# Designing a minibinder for a Nostoc DUF192 protein

The target is a DUF192 domain-containing protein from Nostoc.

Target sequence: MALGYAQTRPQDLPVTHILTKGNRTFKLSIASTPEQLEKGLKFRSSLNGDSGMLFNLGGEIYNVPFWMYKVNFPLDIFYLKDNVVTTAVYNAKPCYKNPCPIYKGKVANQVLELATGTANIKVGDRLNIQPLSSAKE

Starting binder: MKLTKSELKNRLRIILYLYFGHQPGRISEERFEDLAENFRPLGIKDEDVKKLYKIAYDEDVDFFEAADKLAERAAEKAIEKKE

Folding the sequences together gives this model.
């Protein structure tokens, strides 16, 4: 099975949210549709240390499977239930050939991916994730 | 339950994408049970999950289309409950 052109291009999602943790600020784009969730950070050449992707699962999911297939840099993966970290996977490594490891979170309604080693986030932490302010608010 | 029909459909599609879109093809018995656990509260019987699993395995069919049909049926059933 050969990858098509669209499958080999990174997605370009706008920054819509900000995570603050200690004195650090992270700009987050949101993946929400099934297609956006499937693509995630695949095919991207890099991820800035102050950037990340928030995966909006649309409700609580148990035994949430995430993986690193075609992701080109290591990630920390944080499974969130209502902004509280329920599972943390540190330094998940790129994988280019199936079968890839599956990283399971116990329960989550969101998943946060950051470049590995950029945030001091632990299981049990309540994360401060806010939408970007606008002039209309 | 507070989910709109559209939200329920989207939730079912997301679950199916997590289990099939990331690693299509063979799914272990353990991953089938994980999938079934997420579907039972939504009113999806294990036998219907097995049908989706078999389709994923045997036909190279568009799992997103199958997920869409399943989500639509579940959402329609939720709307009909006041009958």
């Amino acid at each position: 099975m050969a990858l098509g052109y669209a499958q080999t291009r990174p997605q370009d999602l706008p920054v819509t949210h900000i995570l603050t943790k200690g004195n650090r600020t992270f700009k987050l784009s949101i993946a929400s549709t099934p297609e956006q969730l499937e693509k995630g950070l695949k095919f991207r050449s890099s991820l800035n240390g102050d950037s990340g992707m928030l995966f909006n699962l649309g409700g609580e999911i148990y035994n949430v499977p995430f993986w690193m297939y075609k992701v080109n840099f290591p990630l920390d993966i944080f499974y969130l239930k209502d902004n509280v970290v329920t599972t943390a996977v540190y330094n998940a490594k790129p994988c280019y050939k199936n079968p890839c490891p599956i990283y399971k979170g116990k329960v989550a309604n969101q998943v946060l991916e950051l470049a590995t080693g950029t945030a001091n986030i632990k299981v049990g932490d309540r994360l401060n994730i806010q939408p970007l302010s606008s002039a209309k608010e | 339950m507070k989910l709109t029909k559209s939200e329920l459909k989207n939730r079912l599609r997301i679950i199916l994408y997590l289990y099939f879109g990331h690693q299509p093809g063979r799914i272990s018995e353990e991953r089938f049970e994980d999938l079934a656990e997420n579907f039972r509260p939504l009113g999806i019987k294990d036998e219907d999950v097995k049908k989706l699993y078999k389709i994923a395995y045997d036909e190279d069919v568009d799992f997103f289309e199958a997920a869409d049909k399943l989500a639509e049926r579940a959402a329609e059933k939720a709307i009909e409950k006041k009958e």

Every structure and outcome here reflects a model's prediction of the interface, not a laboratory measurement.

## The binder's first two helices

How do R to Q at position 13, I to M at 14 and E to D at 37 affect binding?

Prediction: Binding is about unchanged. The binder loses R13's salt bridge to target E35, and M14 keeps only target L37 from a hydrophobic patch. D37 still hydrogen-bonds to target N63, and new contacts from binder L18 and D34 may compensate. The start remains the running best.

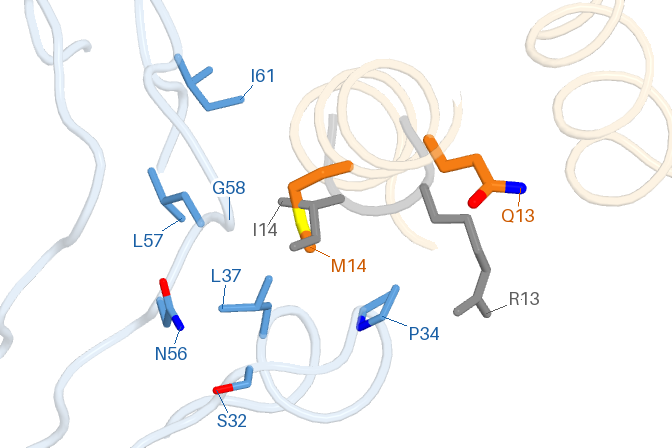
Substitutions at 13 and 14 near target P34, L37 and L57, with old side chains gray, new ones orange and target residues blue. Dashes in these pictures mark polar contacts in a single prediction; the text goes by what most predictions agree on, which may be fewer bonds.

Is a variant with R to E at position 13, E to S at 30 and E to L at 37 the better binder?

Prediction: No, it is worse. Salt bridges to target E35 and K104 disappear, and L37 trades a hydrogen bond with target N63 for packing against Y62. Putting an acid near target E35 may add repulsion.

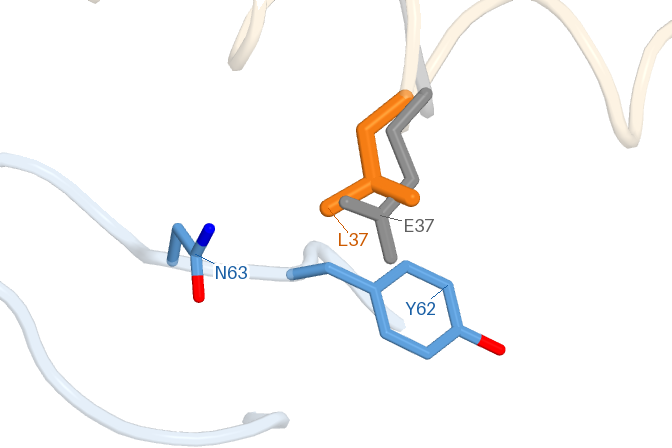
E to L at 37, beside target Y62 and N63.

Do N to M at position 10, Y to V at 17 and N to F at 38 weaken the interaction?

Prediction: Yes, it weakens. The model cannot place this variant reliably. Valine may be too short to replace Y17 against target P34 and E35, and phenylalanine cannot reproduce N38's hydrogen bond to the backbone of target Y62.

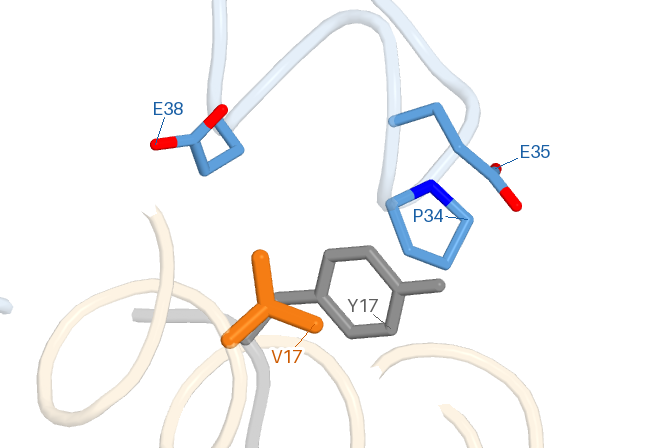
Y to V at 17, near target P34, E35 and E38.

## The loop after helix 1

With H to Q at position 22, Q to E at 23 and E to Q at 83, does the binder hold on more tightly?

Prediction: Seemingly not; its grip stays similar. Both loop positions let go of target W67, while position 83 stays out of contact. The lack of a penalty suggests those interactions are dispensable here.

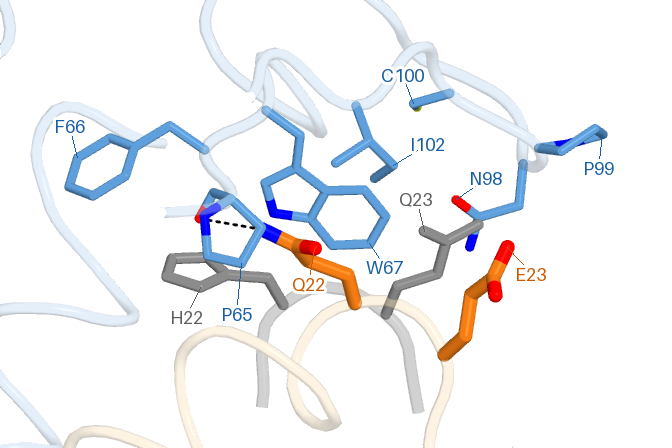
Substitutions at 22 and 23, near target W67 and I102.

What do L to K at position 3, H to Q at 22 and E to L at 37 do to complex formation?

Prediction: They favor it. This time Q22 hydrogen-bonds to the backbone of target P65 and lies against P65, W67 and I102. Binder L37 meets target Y62, and K3 makes no lasting contact. Q22 and L37 each appeared earlier without a gain, so context seems to matter. This variant becomes the running best.

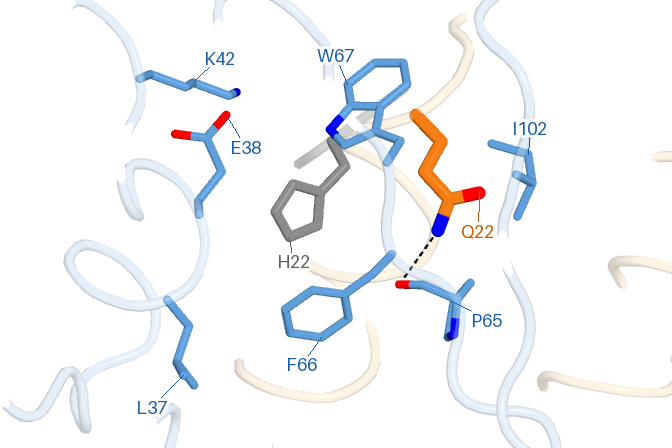
H to Q at 22, near target P65, W67 and I102.

## Around the target's L57–Y62 loop

What follows for binding from R to K at position 11, I to V at 15 and N to L at 38?

Prediction: Binding becomes much weaker, and no dependable pose emerges. In the running best, R11 hydrogen-bonds to the backbone of target L57 and E60, while I15 and N38 flank target I61. Lysine keeps the charge but lacks arginine's forked tip, valine is shorter, and leucine has no polar group. Any of these could matter.

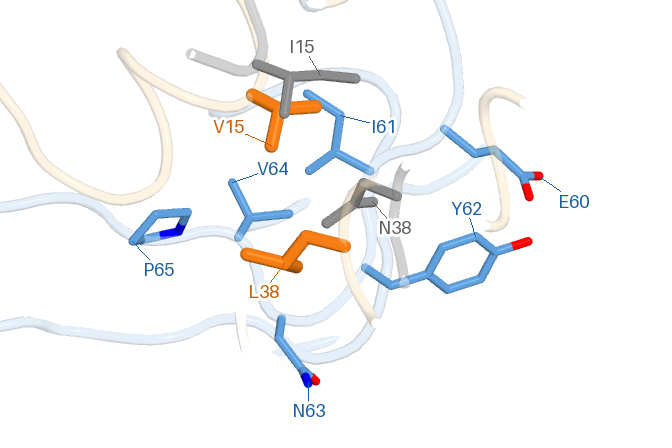
Substitutions at 15 and 38, overlaid on the earlier pose near target I61 and Y62.

Does the variant with L to A at position 18, Q to E at 22 and F to V at 64 bind better?

Prediction: No, far worse, with its placement uncertain. Binder L18 and F64 previously rested on target F66 and E38, respectively, and smaller side chains plausibly leave gaps. Glutamate also lacks the donor Q22 offered to target P65.

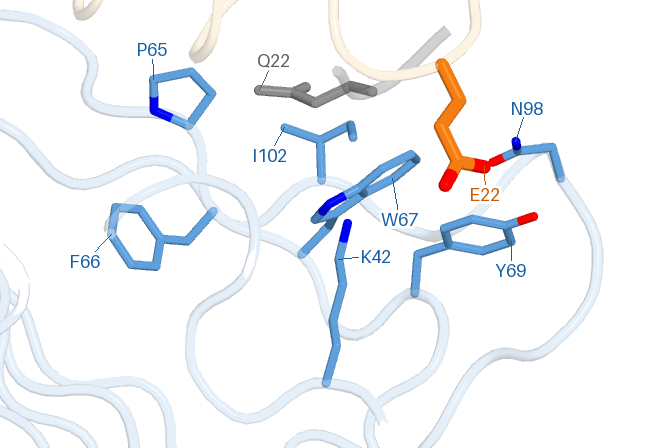
Q to E at 22, overlaid on the earlier pose near target P65 and W67.

Do N to L at position 10, R to I at 11 and Y to Q at 17 loosen the interaction?

Prediction: Yes, greatly; no convincing complex forms. N10 only grazed target P34, so likelier causes are the loss of R11's hydrogen-bonding side chain or of Y17's ring against that proline.

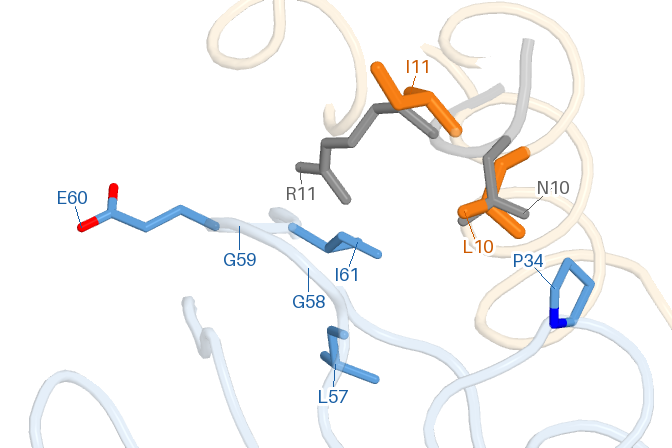
Substitutions at 10 and 11, overlaid on the earlier pose near target P34 and L57–I61.

Is the grip tighter with R to V at position 11, I to Y at 15, L to Y at 37 and N to F at 38?

Prediction: Seemingly not; it loosens sharply, leaving no trustworthy pose. Three aromatic rings may crowd target I61 and Y62, while the side chains at 11 and 38 can no longer hydrogen-bond to the target's backbone.

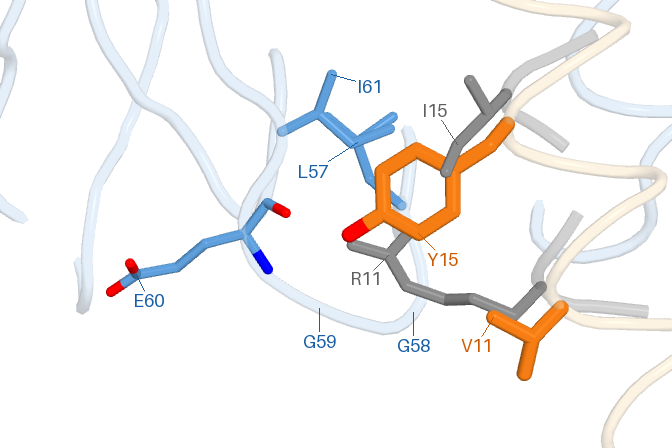
Substitutions at 11 and 15, overlaid on the earlier pose near target L57–I61.

How does complex formation respond to N to E at position 10, R to W at 11 and R to H at 13?

Prediction: It is disfavored. W11 lies along target G58–I61 without arginine's hydrogen bonds, H13 loses the salt bridge to target E35, and E10 has no stable partner. Added surface contact apparently cannot replace those polar links.

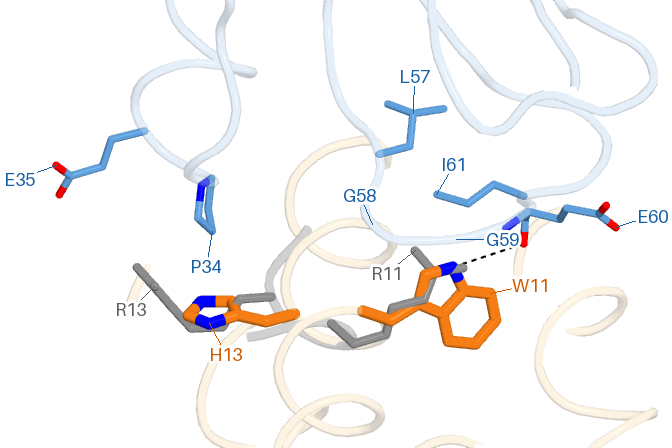
Substitutions at 11 and 13, near target E35 and L57–I61.

## The binder's loop and helix 4

What is the effect on binding of Y to P at position 19, Q to E at 22 and A to K at 67?

Prediction: Binding becomes stronger. Y19 touched target P65 and hydrogen-bonded to N63; proline instead nestles against P65, F66 and W67. Binder L18, F20 and R31 gain contacts too, perhaps because proline reshapes the loop. E22 retains only target W67, and K67 has no steady partner. All three substitutions carry forward.

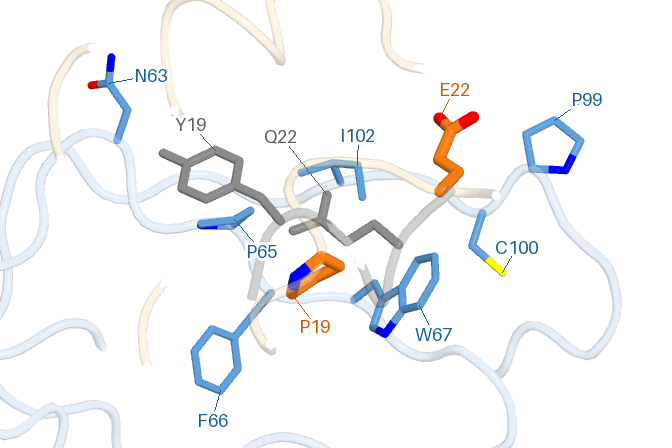
Substitutions at 19 and 22, near target P65, F66 and W67.

Is a variant with E to Q at position 22, F to N at 64 and K to R at 82 a better binder?

Prediction: Yes, it is better. Q22 reaches beyond target W67 to P99 and I102 and hydrogen-bonds to the backbone of C100. N64 replaces packing against target E38 with a hydrogen bond, a natural match for an acid. R82 stays off the interface. This is the new running best.

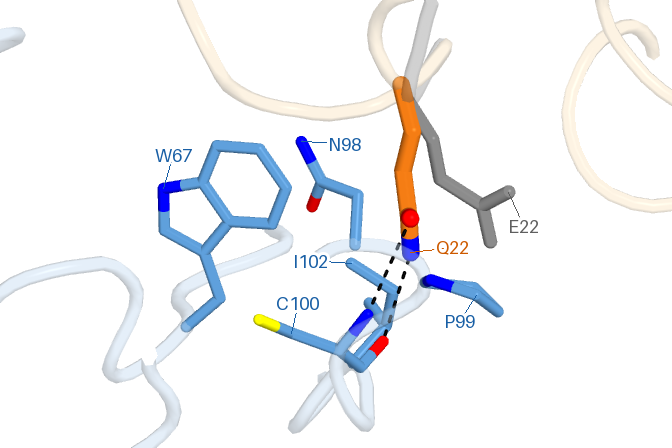
E to Q at 22, near target W67, P99, C100 and I102.

Do P to I at position 19, F to L at 20 and D to I at 62 weaken the interaction?

Prediction: Yes, severely. I19 keeps target P65 but loses F66 and W67, L20 leaves P65, and binder L18 sheds contacts too. The loop seems to fit less snugly. Position 62 has no steady target contact either way.

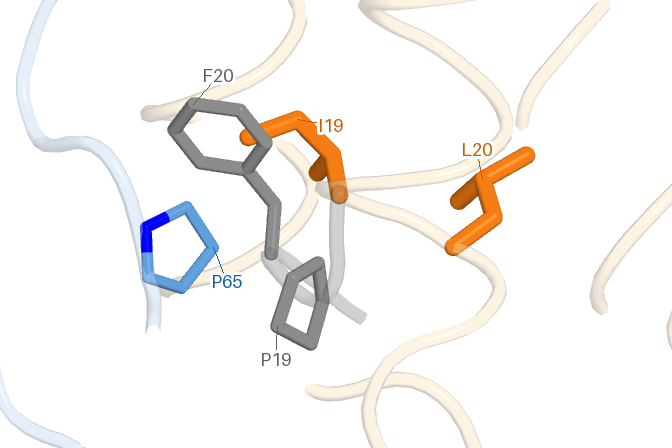
Substitutions at 19 and 20 near target P65, with the old binder overlaid on the new pose.

Does the binder hold tighter with G to V at position 21, F to S at 63, R to L at 73 and E to K at 80?

Prediction: Seemingly yes. None of these positions steadily touches the target, so direct contacts do not explain the gain. An indirect effect is possible, since binder K67 now forms a salt bridge with target E38. This variant becomes the running best.

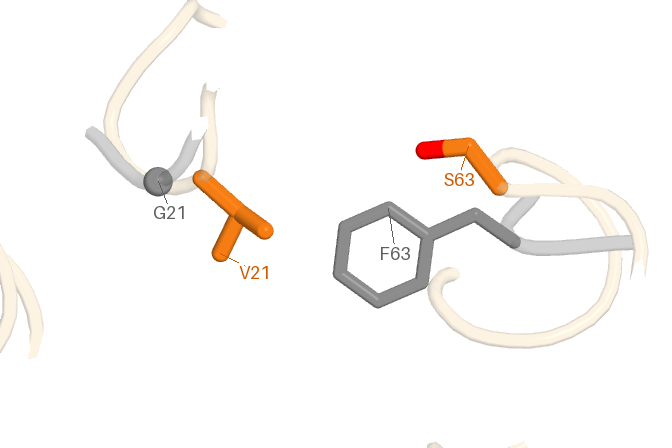
Substitutions at 21 and 63, with no target residue close enough to draw.

What happens to complex formation with Q to S at position 23, Y to Q at 57, D to I at 62 and N to K at 64?

Prediction: It is disfavored. Position 64 loses its hydrogen bond to target E38, K67's salt bridge goes, and binder I14 and I15 lose packing. The other substituted positions touch the target faintly at most. An extra positive charge near this acid does not appear sufficient.

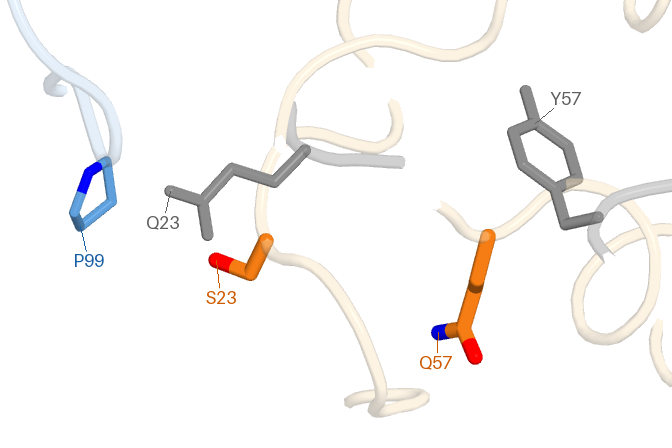
Substitutions at 23 and 57 near target P99, with the old binder overlaid on the new pose.

How is binding affected by P to A at position 19, D to I at 62 and N to H at 64?

Prediction: Binding becomes much weaker. H64 keeps the hydrogen bond to target E38, but A19 loses proline's contacts with target P65, F66, W67 and I102, and neighboring binder residues also lose contacts. That points to position 19, although I62 accompanies every replacement of this proline and may contribute.

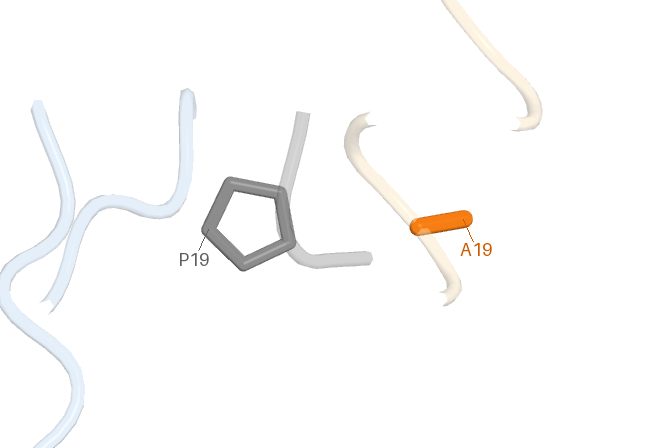
P to A at 19, with the old binder overlaid on the new pose and no target residue close enough to draw.

## What this target wants

The best design carries K3, P19, V21, Q22, L37, S63, N64, K67, L73, K80 and R82. It is predicted to bind far better than the start, with a confidently modelled interface.

Final binder: MKKTKSELKNRLRIILYLPFVQQPGRISEERFEDLALNFRPLGIKDEDVKKLYKIAYDEDVDSNEAKDKLAELAAEKAIKKRE

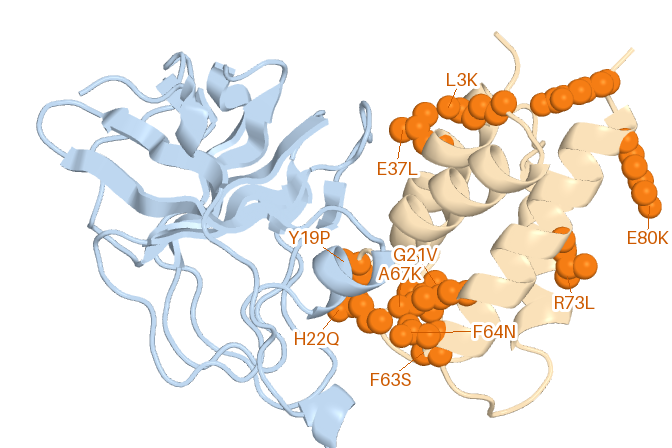
The final complex, target pale blue and binder pale orange, with side chains changed from the start as orange spheres.

No substitution was tested alone, so individual roles are inferred. The predictions favor hydrogen bonds to the target's backbone from binder R11, Q22 and N38. Around these, they favor hydrophobic packing: binder I14 and Y17 against target P34, I15 against I61, L37 against Y62, and L18, P19 and F20 across the P65–W67 strand.

They also favor complementary charges and polar partners: binder E30 and D34 for target K104, N64 and K67 for target E38, and, less critically, R13 for target E35.

They argue against replacing binder R11, N38 or P19, shrinking Y17 or L18, and introducing isoleucine at 62. Every variant containing one of those changes is predicted to bind worse.